# Computed mutational notes on a three-helix minibinder against a DUF3168 domain-containing protein

## The target surface and the starting template

The surface covered by the binder is mostly helical, with short loops at its edges. The target is a DUF3168 domain-containing protein from an Anaerolineae bacterium; the label DUF marks a domain of unknown function.

Target sequence: MTTKAVADWLIATVESDLSVADCKKGWPAFDRPDIAAGAYIDWNTTNPMYGERVSASIDRWETQFNLLVVTANEVALWAMLDLMETMAETRTAATISSKGTRIRFAPIERADNPFANNALRYAAQTTIQFVR

The target residues of interest fall in two stretches. One runs from Glu15 to Ala21, and the other from Ala72 through the helical segment ending near Arg91. Together they offer greasy side chains (Val75, Trp78, Met80, Leu83), acidic ones (Asp17, Asp82, Glu89) and small polar ones (Ser16, Ser19, Asn73).

The binder is a 93-residue minibinder, and its helices are called helix 1, 2 and 3 below.

Starting binder sequence: SLEEEREELDKKIEKLKKEIEKFGSEEAKLFLKIYKKAFKILSDYFNEAEDDDDDDESEEEKEELREEALTFKRNLLKNLINAYAELKELEKQ

Everything reported here is computed: a model predicted the structures, and its view of the interface, not a laboratory assay, decided whether a mutation counted as a gain or a loss. The starting template could not be placed on the target with confidence. Each candidate was compared with the template of the moment and replaced it only if predicted to be better.

## Binder helices 2 and 3

The first candidate carried p.Phe46His + p.Phe72Leu, on helices 2 and 3 respectively, and computed binding went down. Neither the template nor the variant had a reliable placement, so no contact accounts for the loss. Both mutations reduce hydrophobic bulk, which may have contributed. The template was kept.

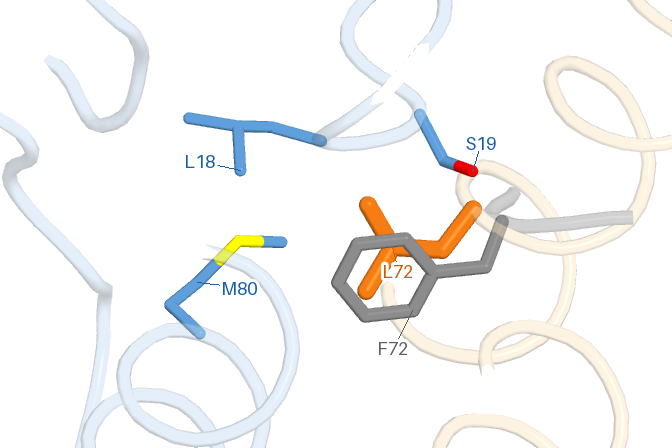
Close-up of p.Phe72Leu, with the old side chain in gray, the new one in orange, and the target's Leu18, Ser19 and Met80 in blue. In every panel, a dashed line is a polar contact in that particular model; the text follows the consensus of the predictions, so the two can differ.

The next candidate combined p.Ala38Leu on helix 2 with p.Phe72Thr on helix 3. The predicted effect was negative, and the template did not change. The first mutation enlarges a small side chain, while the second swaps an aromatic ring for a small polar group. Without a dependable pose on either side, the two cannot be separated.

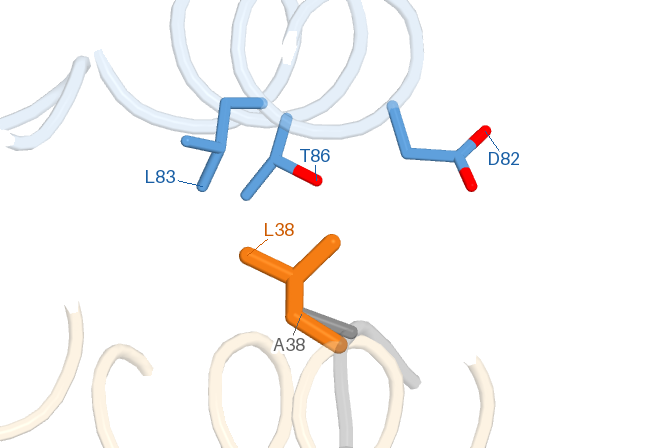
Close-up of p.Ala38Leu, the old binder laid onto the new pose, with the target's Asp82, Leu83 and Thr86.

On helix 3, p.Leu65Lys + p.Asn79Trp was tried. Computed binding went down again, leaving the template in place. Lys65 puts a charge where there had been a greasy side chain, and Trp79 replaces a compact polar residue with a large aromatic one. Either could plausibly be unfavorable, but the model gave no trustworthy contacts with which to check.

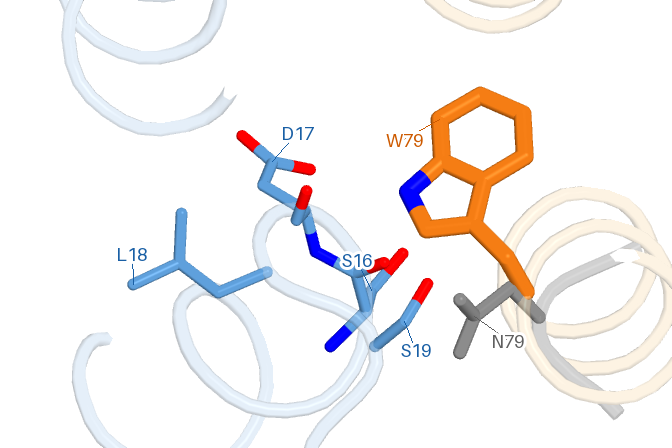
Close-up of p.Asn79Trp, the old binder laid onto the new pose, with the target's Ser16, Asp17, Leu18 and Ser19.

The candidate p.Phe23Leu + p.Ile34Leu altered helix 1 and helix 2. Here the predicted effect was probably negative, a less certain verdict than those before it, and the template stood. Ile34Leu only rearranges the same number of carbons, whereas Phe23Leu removes a ring. The contacts, unresolved before and after, do not say which mattered.

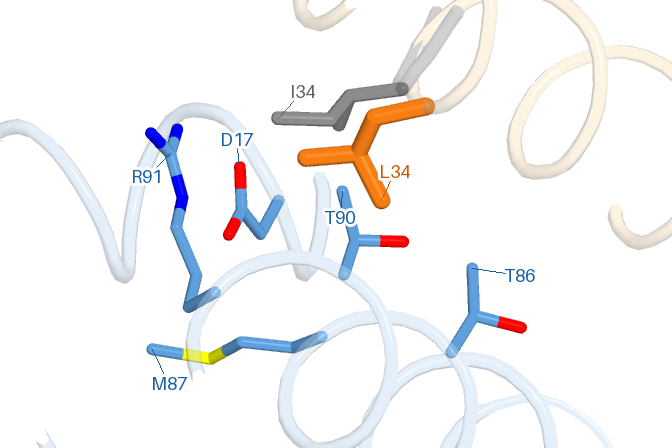
Close-up of p.Ile34Leu, with the target's Asp17, Thr86, Met87, Thr90 and Arg91.

A single mutation followed, p.Glu27Asn, near the beginning of helix 2. Computed binding went down, and the template was retained. The change removes a negative charge and shortens the side chain. Since it was made alone, the loss belongs to it, but its cause remains unexplained because neither version was docked with confidence.

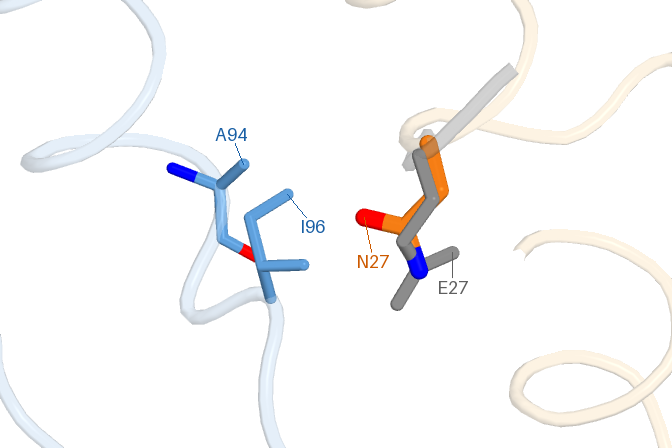
Close-up of p.Glu27Asn, the old binder laid onto the new pose, with the target's Ala94 and Ile96.

Another single mutation, p.Leu76Pro, fell within helix 3. The predicted effect was negative, so the template carried over unchanged. No firm contacts were available for comparison. The likeliest reason lies in the binder itself: proline disfavors the middle of a helix, and distorting helix 3 could disturb whatever it presents to the target.

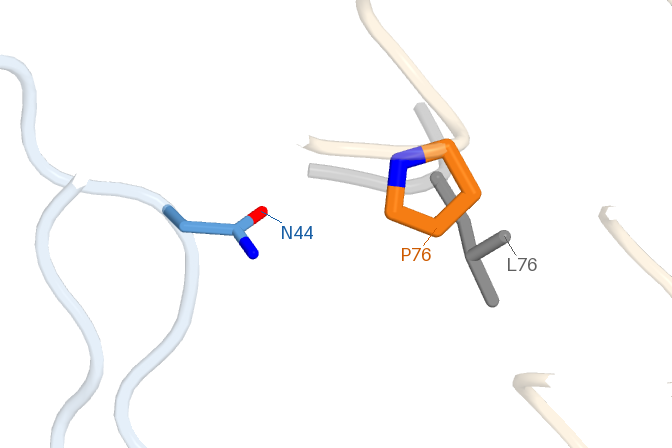
Close-up of p.Leu76Pro, the old binder laid onto the new pose, with the target's Asn44.

Helix 3 was also the site of p.Asn75Glu + p.Asn79Thr, and computed binding went down. The template remained. Both mutations replace an amide side chain, one with a negatively charged group and the other with a smaller hydroxyl. Losing the amides may have been costly, though the uncertain placement of both versions leaves this untested.

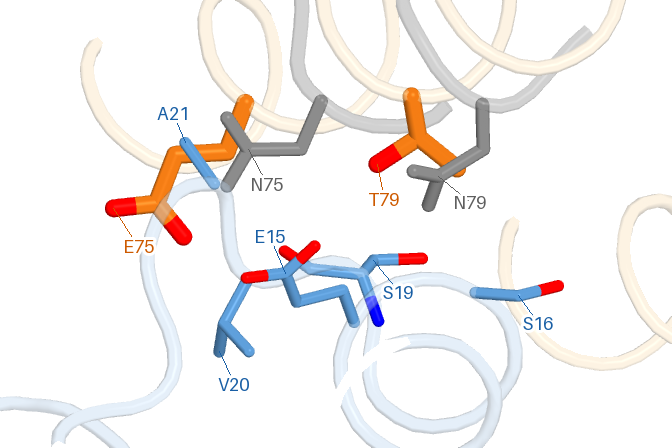
Close-up of p.Asn75Glu + p.Asn79Thr, with the target's Glu15, Ser16, Ser19, Val20 and Ala21.

## Binder helix 2 and the target's 75–83 segment

The candidate p.Leu42Ile + p.Leu76Met touched helices 2 and 3. Computed binding went up, and it became the new template. The complex now had a confident predicted arrangement, in which Ile42 rested against the target's Leu83 and Met76 only grazed Ser19. Both mutations keep the side chain hydrophobic while changing its shape, which may have eased the fit. The gain belongs to the pair.

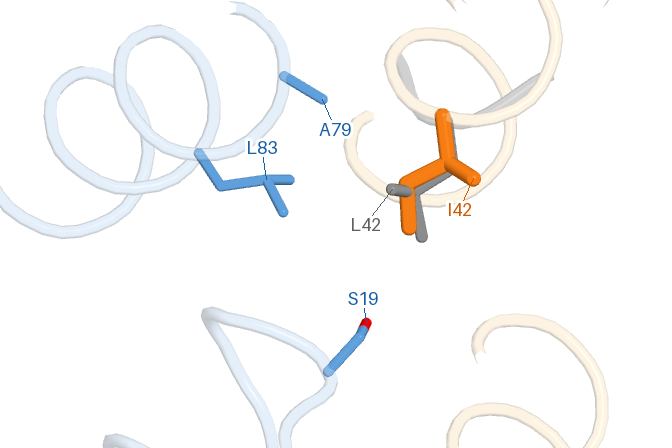
Close-up of p.Leu42Ile, with the target's Ser19, Ala79 and Leu83.

Two neighbors on helix 2 changed in p.Tyr45Lys + p.Phe46Tyr, and the predicted effect was negative. The template was kept. In it, Tyr45 lay against the target's Trp78, Ala79 and Asp82 and hydrogen-bonded to Asp82, while Phe46 covered Val75 and Ala76. Lys45 shifted to Val75 and Ala76, and Tyr46 held no lasting contact. Ile34 gained contact with Asp17, but Ile42 lost Leu83 and Ala49 lost Val75. The extra hydroxyl on Tyr46 probably suits this greasy patch poorly, though the joint result cannot be divided.

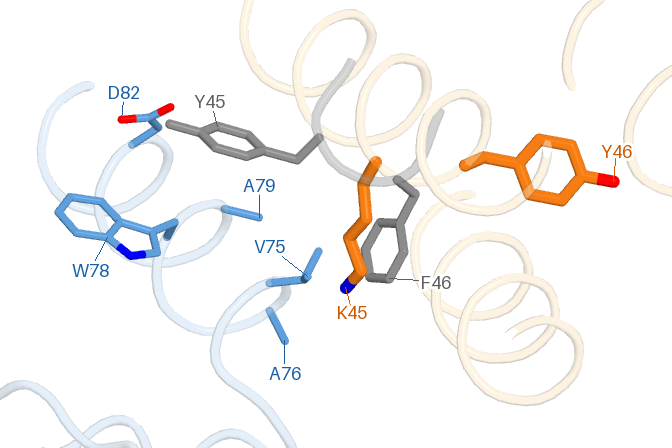
Close-up of p.Tyr45Lys + p.Phe46Tyr, with the target's Val75, Ala76, Trp78, Ala79 and Asp82.

With p.Phe46Leu + p.Met76Asn, on helices 2 and 3, computed binding went down sharply, and the template stood. The variant no longer had a confident placement, so Phe46's contacts with Val75 and Ala76 and Met76's light touch on Ser19 had no dependable counterpart. Leu46 lacks the ring and Asn76 is polar; together they probably weakened the hydrophobic contact.

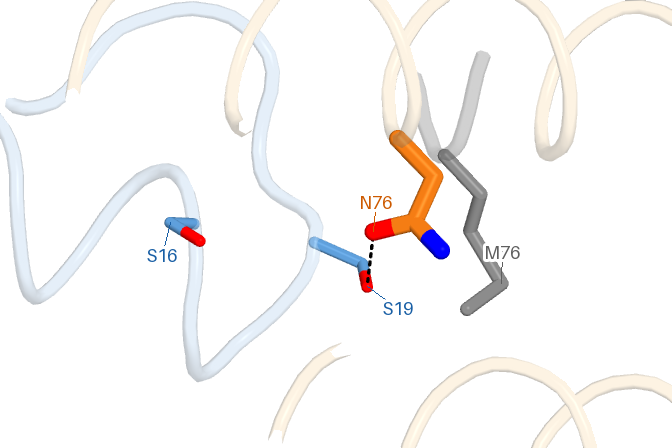
Close-up of p.Met76Asn, with the target's Ser16 and Ser19.

The candidate p.Ile34Val + p.Tyr45Phe made two seemingly mild changes on helix 2. The predicted effect was strongly negative, and the template did not move. Ile34 had rested on the target's Thr90, and Tyr45 had both its packing against Trp78, Ala79 and Asp82 and its hydrogen bond to Asp82. Phe45 has no hydroxyl, so that bond cannot form, a likely part of the loss. The variant's placement was unreliable, and the share due to Val34 is unknown.

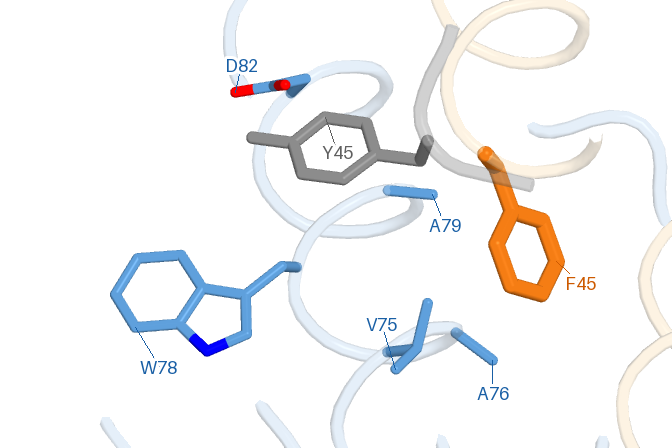
Close-up of p.Tyr45Phe, with the target's Val75, Ala76, Trp78, Ala79 and Asp82.

On helix 3, p.Phe72Ser + p.Met76Asn sent computed binding down by a large margin. The template was retained. Phe72 had pressed against the target's Ser19 and Met80, with Met76 just reaching Ser19. Two small or polar side chains probably could not replace that hydrophobic surface, and the model no longer settled on a pose.

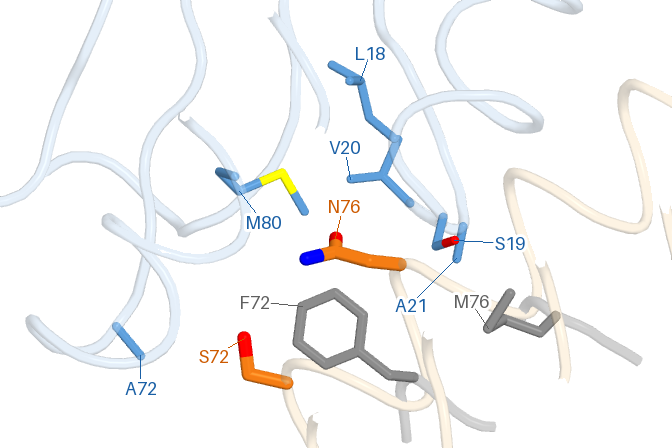
Close-up of p.Phe72Ser + p.Met76Asn, the variant laid onto the earlier design's pose, with the target's Leu18, Ser19, Val20, Ala21, Ala72 and Met80.

The candidate p.Ile34Lys + p.Leu65Gln replaced one greasy residue on helix 2 and another on helix 3. The predicted effect was strongly negative, and the template remained. Ile34 had sat against the target's Thr90 and Leu65 against Val75; neither contact could be traced in the poorly placed variant. A charge and a polar amide are probably bad substitutes for hydrophobic packing, but the pair does not show which did more harm.

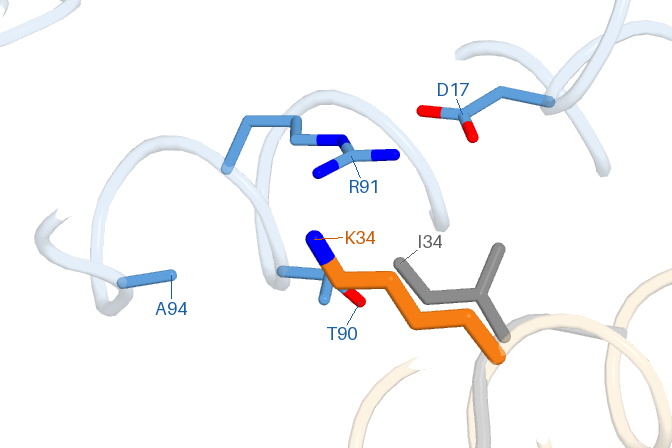
Close-up of p.Ile34Lys, the variant laid onto the earlier design's pose, with the target's Asp17, Thr90, Arg91 and Ala94.

## The binder's periphery and the target's Ser16–Thr90 edge

Next came p.Lys17Leu + p.Glu64Ser, on helices 1 and 3. Computed binding went up by a large margin, and the candidate became the template. Neither position had a stable target contact before or after. Elsewhere, Ile34 now also lay against the target's Asp17, and Tyr35 hydrogen-bonded to Ser16. Each mutation removes a charge, but the contacts do not show how that produced the gain, or which mutation was responsible.

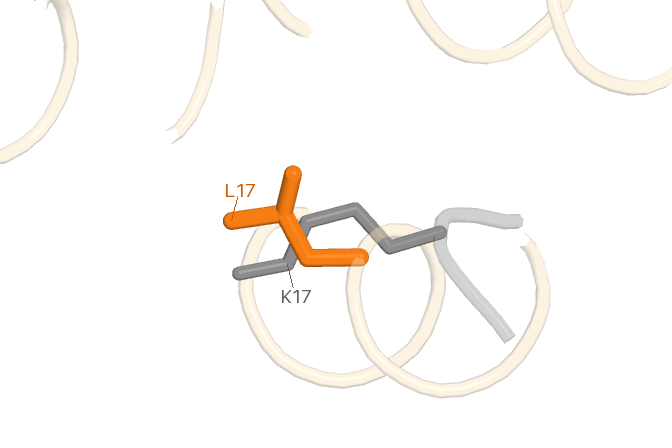
Close-up of p.Lys17Leu, which has no target residue close enough to be drawn.

The single mutation p.Ala38Arg, on helix 2, had a strongly negative predicted effect, and the template was kept. Ala38 had made only slight contact with the target's Leu83. Arginine is much longer and carries a charge, so it probably does not fit in this close space. The variant lost its confident placement altogether.

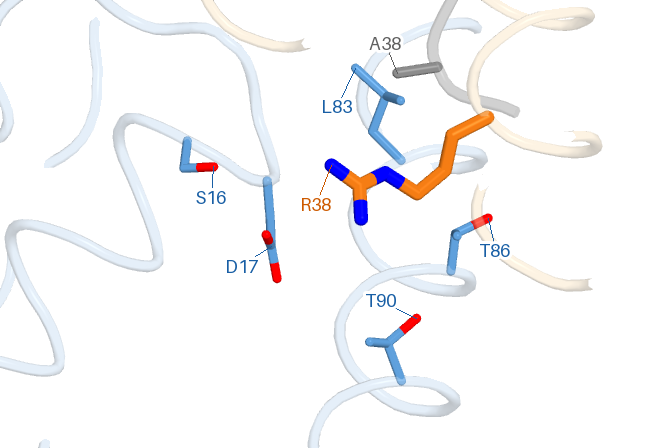
Close-up of p.Ala38Arg, with the target's Ser16, Asp17, Leu83, Thr86 and Thr90.

On helix 3, p.Phe72Leu was tested alone, and computed binding went down. The template carried over. Phe72 had covered the target's Ser19 and Met80; Leu72 held on to Ser19 but lost Met80. The smaller side chain, without an aromatic ring, probably covers too little of the surface.

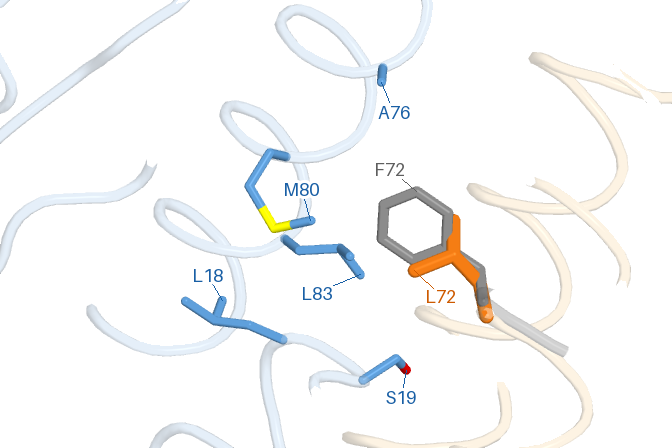
Close-up of p.Phe72Leu, with the target's Leu18, Ser19, Ala76, Met80 and Leu83.

Helix 2 took both changes in p.Lys33Leu + p.Phe46Trp. The predicted effect was negative, leaving the template as it was. Leu33 settled against the target's Thr90, which Lys33 had only brushed, and Asn79 gained contact with Ser16. But Trp46 kept no lasting hold where Phe46 had covered Val75 and Ala76. Tryptophan is probably too large here, although the pairing leaves some doubt.

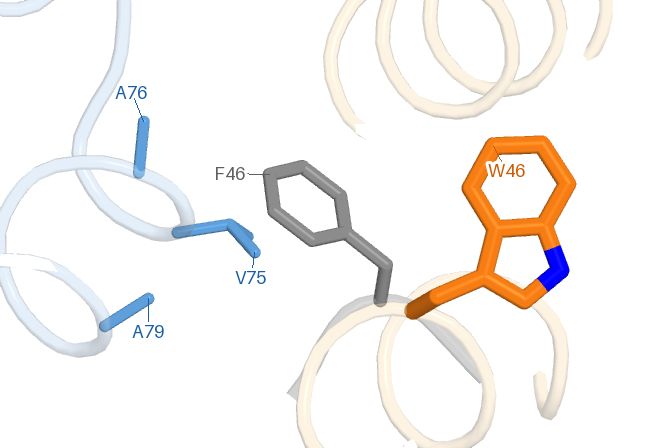
Close-up of p.Phe46Trp, with the target's Val75, Ala76 and Ala79.

## Binder helix 3 and the target's Asn73 loop

The single mutation p.Glu68Ser, on helix 3, raised computed binding, and it became the template. Glu68 had hydrogen-bonded to the target's Asn73 and leaned on Ala76. Ser68 kept the hydrogen bond and gave up the packing. Ser64 now reached Asn73 through both its backbone and its side chain, and Phe72 moved onto Ala76. The shorter, uncharged side chain probably left room for these neighbors.

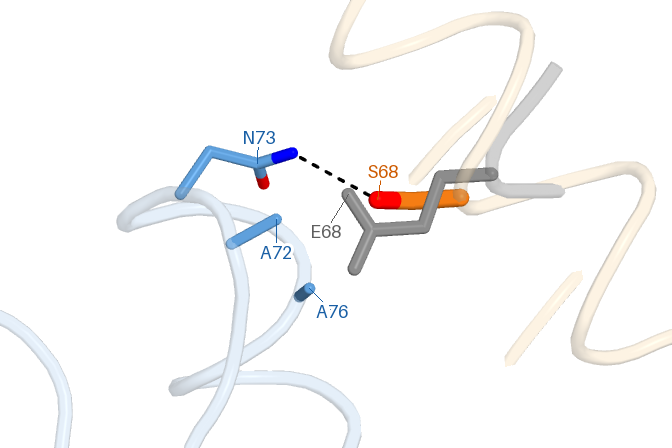
Close-up of p.Glu68Ser, with the target's Ala72, Asn73 and Ala76.

The candidate p.Leu30Ile + p.Ser68Trp, on helices 2 and 3, lowered computed binding, so the template stayed. Leu30 had skimmed the target's Thr90 and Arg91; Ile30 instead lay against Ala94. Trp68 covered Ala76 and Ala79 but lost the hydrogen bond to Asn73. Lys33 gained Thr90 and Tyr45 gained Val75, while Phe46 lost Val75 and Ala76 and Ser64 lost its backbone hydrogen bond to Asn73. The bulk of Trp68 probably displaced its neighbors, though Ile30 may have played a part.

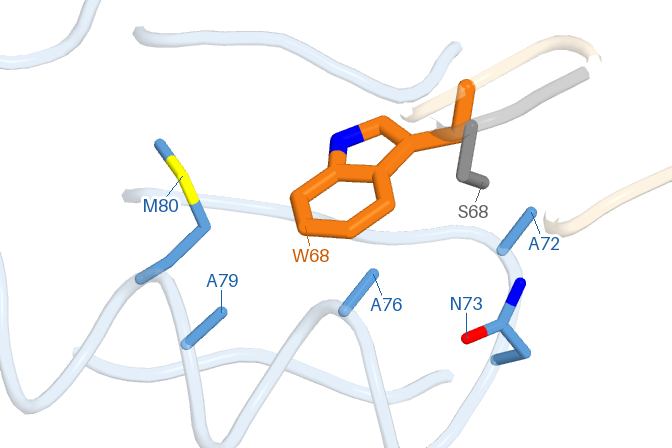
Close-up of p.Ser68Trp, with the target's Ala72, Asn73, Ala76, Ala79 and Met80.

## The best design and what this surface favors

The best design was therefore the p.Glu68Ser template, which also carried p.Lys17Leu, p.Leu42Ile, p.Glu64Ser and p.Leu76Met. Its predicted binding was far better than that of the start, and its modelled interface was confident.

Final binder sequence: SLEEEREELDKKIEKLLKEIEKFGSEEAKLFLKIYKKAFKIISDYFNEAEDDDDDDESEEEKESLRESALTFKRNMLKNLINAYAELKELEKQ

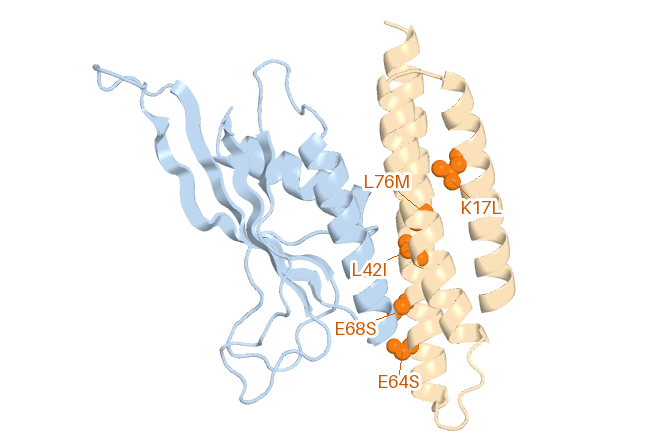
The whole final complex, with the target in pale blue, the binder in pale orange, and the side chains that differ from the start as orange spheres.

The predictions favor a hydrophobic stripe along binder helix 2. Ile41 and Ile42 meet the target's Leu83, and Phe46 covers Val75 and Ala76. Histidine, tyrosine, leucine and tryptophan at position 46 all came with losses, always beside a second mutation, so phenylalanine is the best-supported choice rather than a proven need. Position 34 favors isoleucine with similar caution. Position 38 should stay small: arginine alone was strongly unfavorable, and leucine fared poorly in a pair.

Tyr45 offers both a ring and a hydrogen bond to the target's Asp82, and both paired replacements lost ground. Lys37 forms a salt bridge with Glu89 in the final model, a sensible match of charges that no candidate tested.

On helix 3, position 72 favors phenylalanine: leucine was worse even alone. Leu65 rests on Val75, and its polar replacements lost in pairs. Near the target's Asn73, short polar side chains are favored, with serine at 68 supported by a single mutation and serine at 64 only by a pair. Asn75 and Asn79 use their side chains to hydrogen-bond to the target's backbone, at Ser19 and at Glu15 and Ser16, and are best left alone. The predictions advise against proline at 76, bulk at 38 or 68, and polar or charged groups in the greasy stripe.